Scientist: The binder covers a largely helical surface of a tail assembly chaperone from Lactobacillaceae, where aromatic and aliphatic side chains lie alongside an acidic stretch.

The target sequence is: MAYKITLMIDNKENEFIRNGEPTLKDLTNALKVQQQQLRMYTKEAGPSDQDFDLNEGYLAKFAVDFWRGGFTKVQVIDGATHAAMLAINDAIGDSLEIGKDDPAEAATESVDEDSTAKKSQPQTLEMPSTTSTNSTKQD

The starting 69-residue minibinder is: SEEIERRMERLVEEAEGNLMAYLFMKAVLRTYRRIREAGGDEEAVKERFGLSPEELVELFEKIVRWINR

Predicted complex (target, then binder):
């Protein structure tokens, strides 16, 4: 499975390719993105400016790790246009579907009804934990 | 339900003007669909998101209102 992302670096399009399925690290980073987004949008007053800075950092961290360090977080922030953001979001979605469930739900086995990615498919990839606070973003 | 999924889908489209919110909502809807297609119920959705399906719709409506404020 190949994932492509194009970043504008030095006013030039640069294409990067990740081969291979998402790993546990990718799942963890994707969970951090999604949970931070859940937290920021559930705030009564809506997201703060700090929340958007954190979200940007979590997204960039995910992309850097997913594409195996082919670029930096700053390069993502400065160079990810609309298409790149879609690519990152697709990779996050695939990463969240790795394994379908957490160990506790896998142990129950009845959790196969937790899958919703395909109309006829009764199982999906699902994170075992849902922490989206990105403590690893601090470059 | 199918009605909740359809409502979320329309709300995602209403968020297209705000890339970060749009992408988040798309990712949530994608996960919701996976849970439902696997036969997951409201409990499975709450386990994943901390929110029921109805609360997810309310969150999406809140985001769209915030975008358009």
């Amino acid at each position: 499975m190949a994932y492509k992302i194009t970043l504008m670096i030095d006013n030039k399009e640069n294409e990067f390719i990740r081969n291979g399925e998402p790993t546990l690290k990718d799942l963890t980073n994707a969970l951090k993105v999604q949970q931070q987004q859940l937290r920021m949008y559930t705030k009564e007053a809506g997201p703060s400016d700090q929340d958007f800075d954190l979200n940007e950092g979590y997204l960039a961290k995910f992309a850097v790790d997913f594409w195996r360090g082919g670029f930096t977080k700053v390069q993502v922030i400065d160079g990810a246009t609309h298409a790149a953001m879609l690519a990152i979001n697709d990779a996050i979605g695939d990463s969240l579907e790795i394994g379908k469930d957490d160990p506790a739900e896998a142990a129950t086995e009845s959790v196969d009804e937790d899958s919703t990615a395909k109309k006829s498919q009764p199982q999906t990839l699902e994170m075992p934990s849902t922490t989206s606070t990105n403590s690893t973003k601090q470059d | 339900s199918e009605e909740i999924e359809r409502r979320m889908e329309r709300l995602v489209e209403e968020a297209e003007g705000n890339l970060m919110a749009y992408l988040f909502m798309k990712a949530v809807l994608r996960t919701y669909r996976r849970i439902r297609e696997a036969g997951g119920d409201e409990e499975a959705v709450k386990e994943r998101f901390g929110l029921s399906p109805e609360e997810l719709v309310e969150l999406f409506e809140k985001i769209v209102r915030w975008i358009n404020r």

How do they meet?

Colleague: The structures and outcomes here are computed, and would need confirming by experiment. On binder helix 2, L19 and L23 lie against target M85, F24 meets target Q37, L38 and Y41, and R30 pairs with target D94 and E97. Binder helix 4 covers target Y41, T42 and the following loop.

Scientist: Is it true that R30K would leave binding unaffected?

Colleague: No, predicted binding drops. Lysine keeps the salt bridges to target D94 and E97, but loses arginine's hydrogen bond to the D90 backbone and its packing against G93 and D94. The pose shifts, and binder L23 loses its backbone hydrogen bond to target N89. Charge alone seems a poor substitute for arginine's broad, flat guanidinium group.

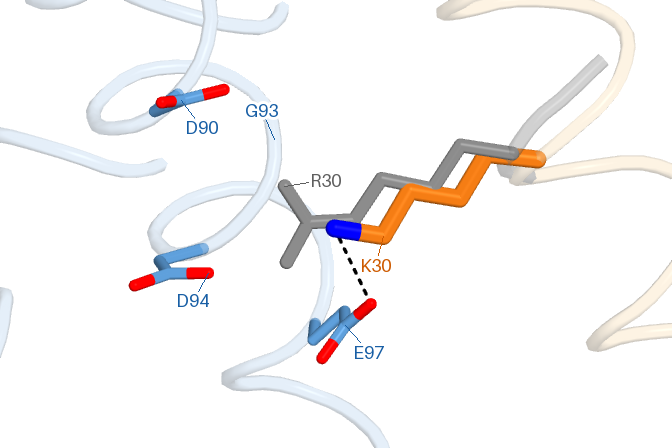
Binder R30K beside target D90, G93, D94 and E97, with the old side chain gray, the new one orange and target residues blue. Each close-up shows one of several predicted models, with close polar atoms joined by dashes; the text counts only contacts that most of the models share.

Scientist: Would the L23F variant hurt the binder's grip?

Colleague: Yes, it is expected to weaken binding. Phenylalanine still rests against target M85, L86 and N89, but the binder moves and the backbone hydrogen bond to N89 disappears. The rigid ring may need more room than leucine does.

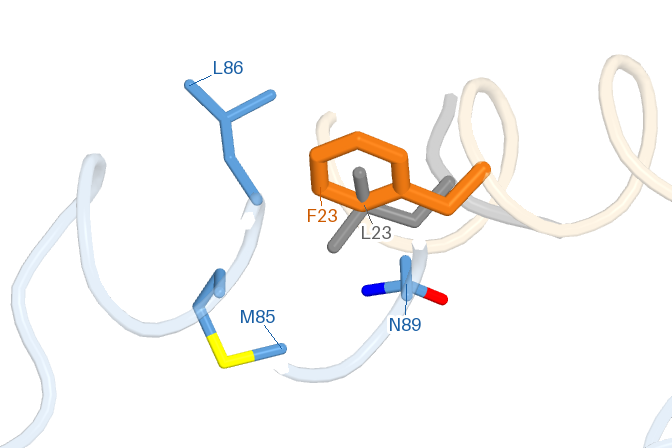
Binder L23F with target M85, L86 and N89.

Scientist: Is G39V a gain, a loss or neutral for binding?

Colleague: Neutral, as modelled. Neither residue makes a lasting target contact from this binder loop. In the shifted pose, binder T31 hydrogen-bonds to target Q34 and binder R34 meets target K100, without a net benefit. The starting design remains the running best.

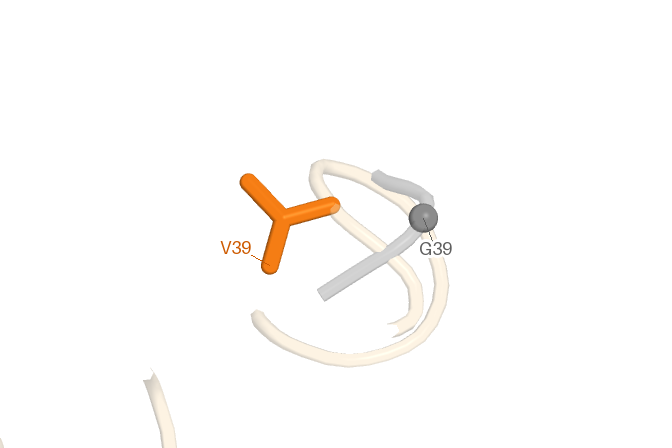
Binder G39V, with the old binder laid onto the new pose and no target residue close enough to draw.

Scientist: Is binding preserved, improved or reduced following R30N?

Colleague: Reduced, in the prediction. The salt bridges to target D94 and E97 vanish, and no stable contact takes their place. Asparagine can form hydrogen bonds, but it is uncharged and probably too short to reach that acidic stretch.

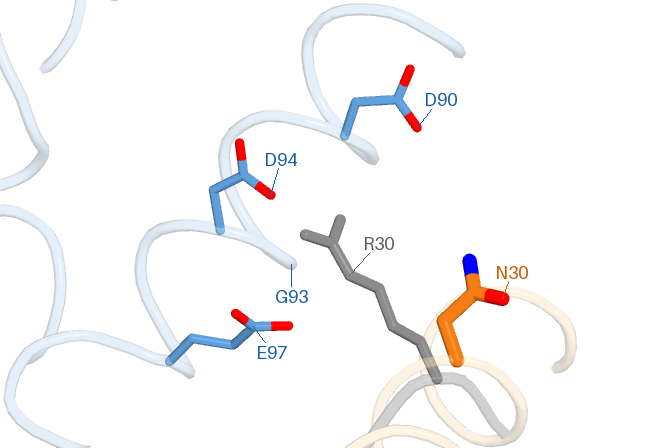
Binder R30N with target D90, G93, D94 and E97.

Scientist: How would you characterise the effect of F49M?

Colleague: Strongly unfavourable: computed binding suffers badly. This phenylalanine on binder helix 3 only grazes target Q34 and L38, and methionine grazes just L38. Such light contacts don't explain so large a loss. Since the pose shifts, the ring might help hold the binder's own helices in position.

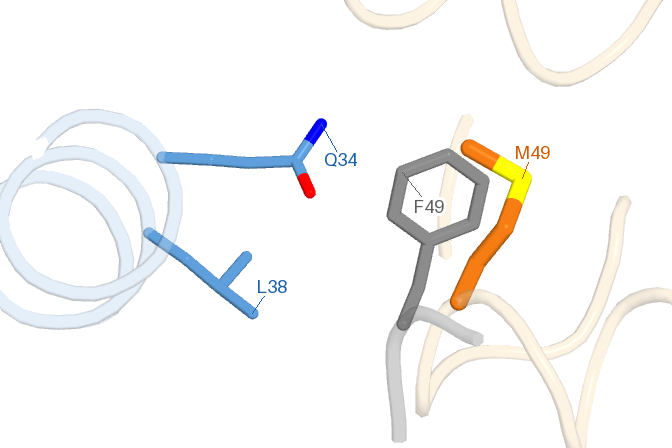
Binder F49M with target Q34 and L38.

Scientist: Would F24T leave binding unaffected?

Colleague: Yes, essentially unaffected in the prediction. Threonine gives up target L38, stays against Q37 and Y41, and adds a hydrogen bond to Q37. Binder T31 also bonds to target Q34, while binder A21 loses its packing with target Y41 and binder L23 its bond to target N89. The gains and losses appear to cancel, and the running best keeps F24.

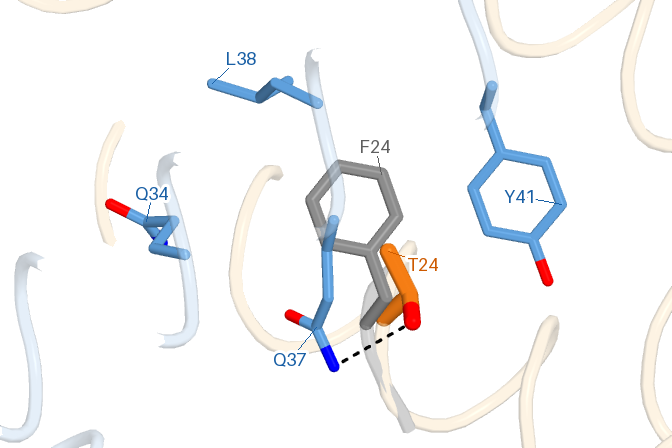
Binder F24T with target Q34, Q37, L38 and Y41.

Scientist: Would K62Y weaken the hold on the target?

Colleague: Yes, the predicted weakening is large. From binder helix 4, lysine hydrogen-bonds to the backbone of target T42 and K43 and lies against E44. Its flexible, positive tip suits the exposed carbonyls at a helix end, which a bulky tyrosine may fit poorly. The variant cannot be placed reliably, so its contacts are unknown.

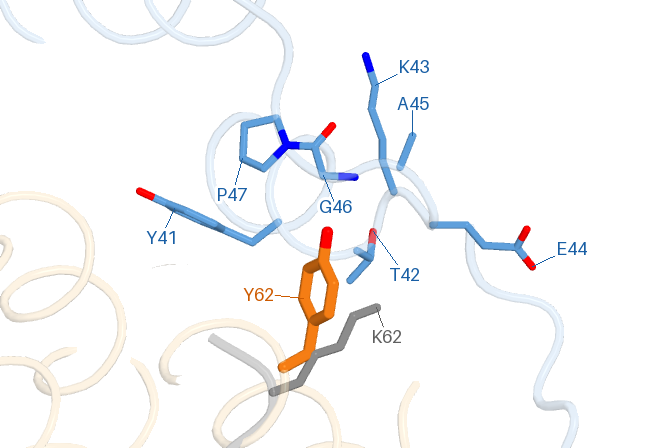
Binder K62Y with the target stretch from Y41 to P47.

Scientist: Label R30L as gain, loss or neutral.

Colleague: A large computed loss. Leucine merely brushes target G93, and has no charge to offer D94 or E97. With lysine and asparagine also falling short, this site seems to favor arginine's combination of reach, charge and packing.

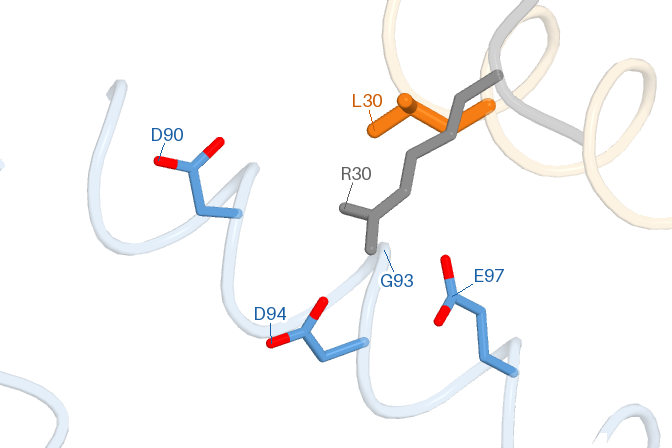
Binder R30L with target D90, G93, D94 and E97.

Scientist: Does L51V preserve, improve or reduce binding?

Colleague: It reduces predicted binding. Leucine, in a binder loop, lightly touches target L38 and T42, whereas the shorter valine has no persistent contact and the pose moves. Leucine may fill space at the edge of the interface, though these faint contacts leave the cause uncertain.

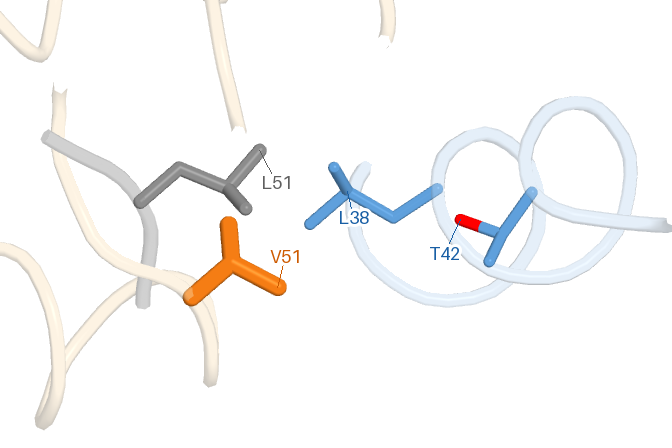
Binder L51V with target L38 and T42.

Scientist: What is the effect of L23S?

Colleague: Unfavourable: modelled binding suffers. Serine touches and hydrogen-bonds to target N89, but no longer covers the nonpolar M85 and L86. Binder L19 picks up target L86, apparently without making up the difference. Taken with L23F, this suggests a preference for a medium-sized hydrophobic side chain.

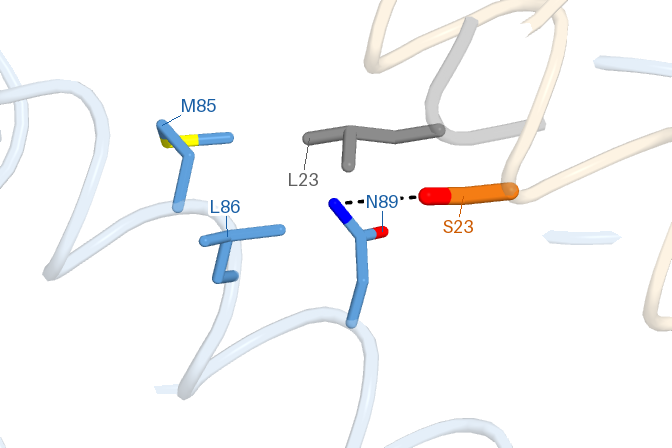
Binder L23S with target M85, L86 and N89.

Scientist: Is it true that A27N would make no difference to binding?

Colleague: No, binding is predicted to rise. Alanine, on binder helix 2, only skims target Q34 and N89. Asparagine hydrogen-bonds to both the side chain and the backbone of N89, so its amide plausibly anchors a spot that alanine leaves unused. As the pose adjusts, binder M20 comes against the target's L59. A27N is carried forward in the running best.

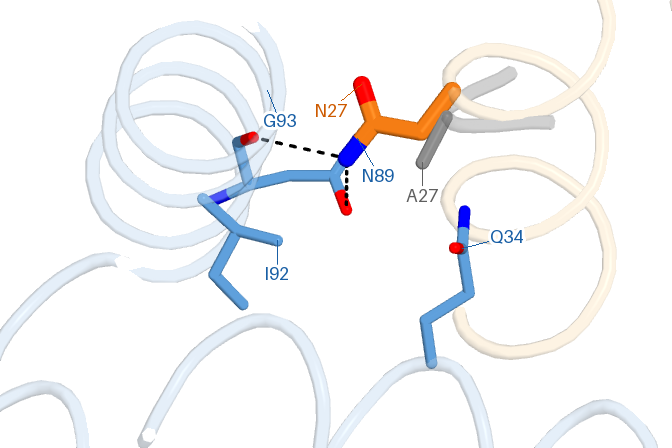
Binder A27N with target Q34, N89, I92 and G93.

Scientist: Would L23F, L59Y and W66F together hurt the grip?

Colleague: Yes, expected binding falls sharply, and no dependable bound arrangement emerges. In the running best, binder L23 contacts target M85 and N89. On helix 4, binder L59 contacts target Y41 and T42, and binder W66 contacts target P47 and F52. Reshaping all these hydrophobic contacts may spoil the fit. L23F is unfavourable alone in the starting design, but the blame here cannot be apportioned.

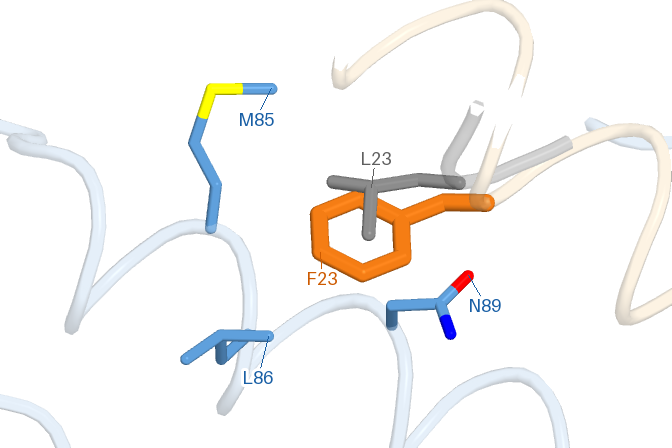
Binder L23F, from the combined variant, with target M85, L86 and N89.

Scientist: Gain, loss or neutral for F24W with R30H and L59R?

Colleague: A large predicted loss, with a placement too uncertain to read new contacts from. Tryptophan adds bulk where binder F24 meets target Q37, L38 and Y41. The mostly neutral histidine replaces the partner of target D94 and E97, and arginine brings charge to a leucine contact with target Y41 and T42. Any of these could contribute.

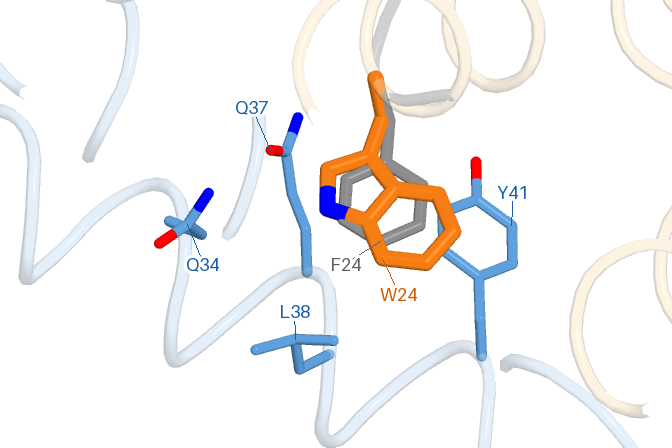
Binder F24W with target Q34, Q37, L38 and Y41, the variant laid onto the earlier design's pose.

Scientist: Is binding preserved, improved or reduced with L59E alone?

Colleague: Greatly reduced, as computed. Glutamate keeps leucine's contact with target T42 but loses Y41, and binder K62 loses its hydrogen bonds to the backbone of target T42 and K43. A nonpolar side chain against the tyrosine ring probably helps seat helix 4 so that the lysine can reach its partners.

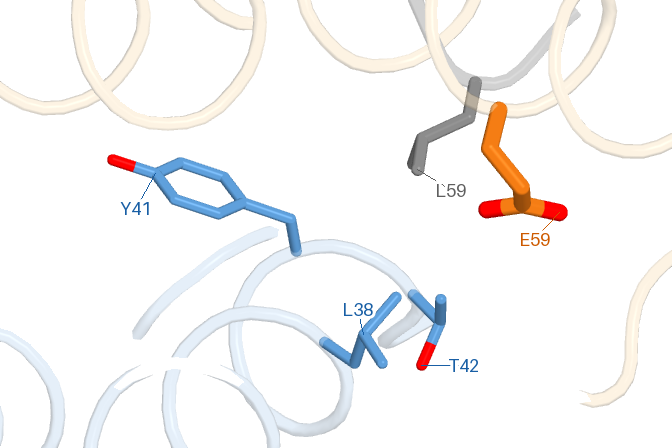
Binder L59E with target L38, Y41 and T42.

Scientist: Characterise the combined effect of M20N, A38R and R48H.

Colleague: Favourable: predicted binding improves. On helix 2, binder N20 trades methionine's contact with target L59 for hydrogen bonds to target Y41 and N55 and packing against F52. Further along, binder R38 reaches target K100 and D101 and bonds to the K100 backbone, where alanine has no stable contact.

On helix 3, binder R48 holds a positive charge close to target K100. Histidine presumably eases that repulsion, and it hydrogen-bonds to target Q34 and K100. All three replacements join the running best, though none can be credited separately.

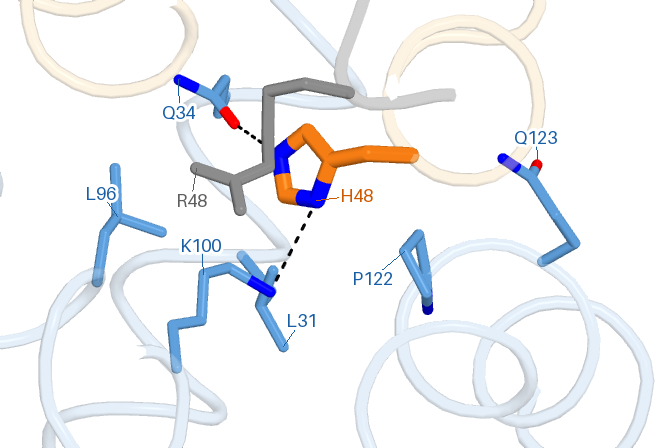
Binder R48H with nearby target residues, including L31, Q34, L96 and K100.

Scientist: Is it true that I4V would leave binding as it is?

Colleague: Yes, the prediction is essentially unchanged. Neither isoleucine nor the slightly smaller valine engages the target from this position on binder helix 1. The running best keeps I4.

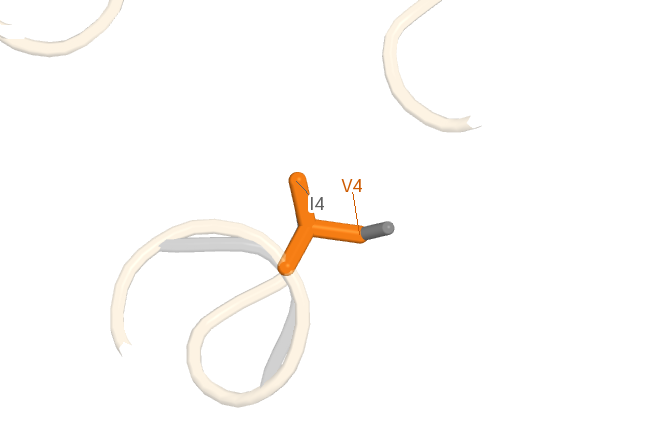
Binder I4V, with the old binder laid onto the new pose and no target residue near enough to show.

Scientist: Would a variant with F24M, E47V and F49V loosen the grip?

Colleague: Yes, modelled binding weakens. Binder M24 retains target Q37 and Y41 but loses L38. Binder F49 by now sits against that same leucine, while valine only brushes it and target Q35. Binder position 47, on helix 3, makes no lasting contact either way. Among other changes, binder H48 loses its bond to target Q34. Poorer coverage of target L38 may matter, but F24T also loses that contact at little net cost, and no replacement is isolated here.

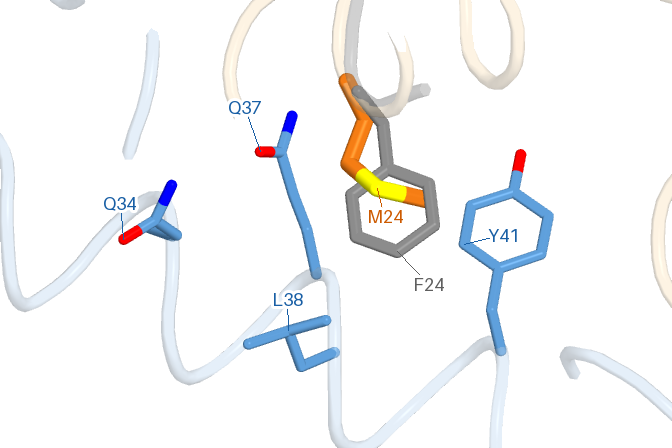
Binder F24M with target Q34, Q37, L38 and Y41.

Scientist: How would you label T31V: gain, loss or neutral?

Colleague: A predicted gain, and it is carried forward. Threonine on binder helix 2 makes only glancing contact with target Q34 and L96, while valine settles against L96. Swapping a hydroxyl for a methyl keeps the branched shape and probably suits the nonpolar leucine better. The gain comes even though binder R38 stops packing against target K100.

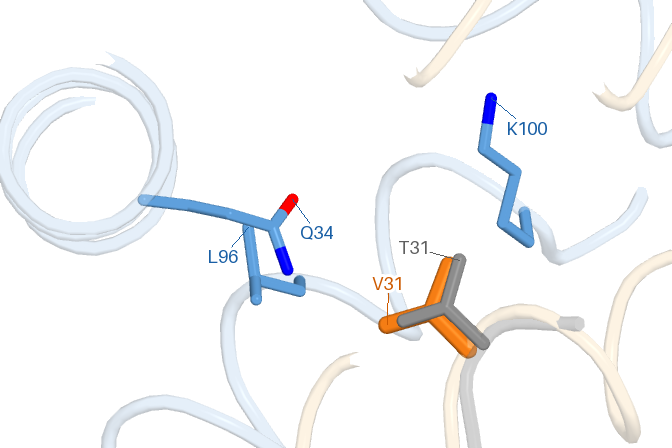
Binder T31V with target Q34, L96 and K100.

Scientist: Which design is best overall?

Colleague: The one carrying M20N, A27N, T31V, A38R and R48H. It is predicted to bind far better than the start, and its interface is modelled with confidence.

Its sequence is: SEEIERRMERLVEEAEGNLNAYLFMKNVLRVYRRIRERGGDEEAVKEHFGLSPEELVELFEKIVRWINR

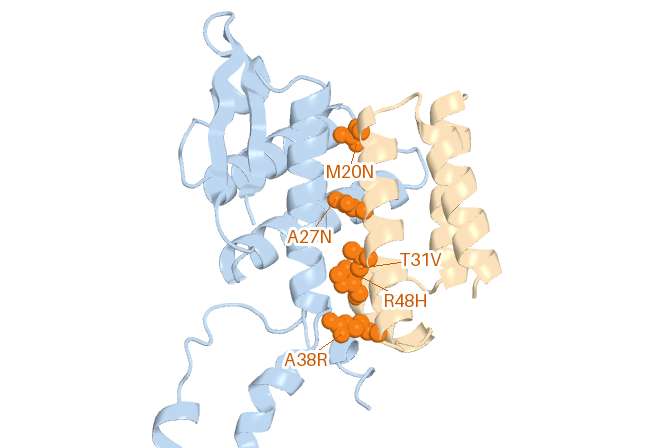
The whole final complex, with the target pale blue, the binder pale orange and side chains that differ from the start as orange spheres.

Scientist: So what does this target want from a binder?

Colleague: The predictions favor a helix 2 that matches each patch it crosses: leucine at binder 23 against target M85, asparagine at binder 27 bonding to target N89, arginine at binder 30 for target D94 and E97, and valine at binder 31 against target L96. On helix 4, they favor hydrophobic L59, I63 and W66 around target Y41, with binder K62 reaching the nearby target backbone. Binder N20 and H48 supply hydrogen bonds, although their support comes only as a group with R38, which has no firm contact in the final design.

Binder position 24 tolerates threonine, and positions 4 and 39 tolerate valine. The predictions argue against replacing binder R30, putting a ring or a small polar group at 23, an acid at 59 or tyrosine at 62, and perhaps against crowding the side chain of target K100 with positive charge. They also favor keeping binder F49 and L51, which seem to matter more than their light contacts suggest.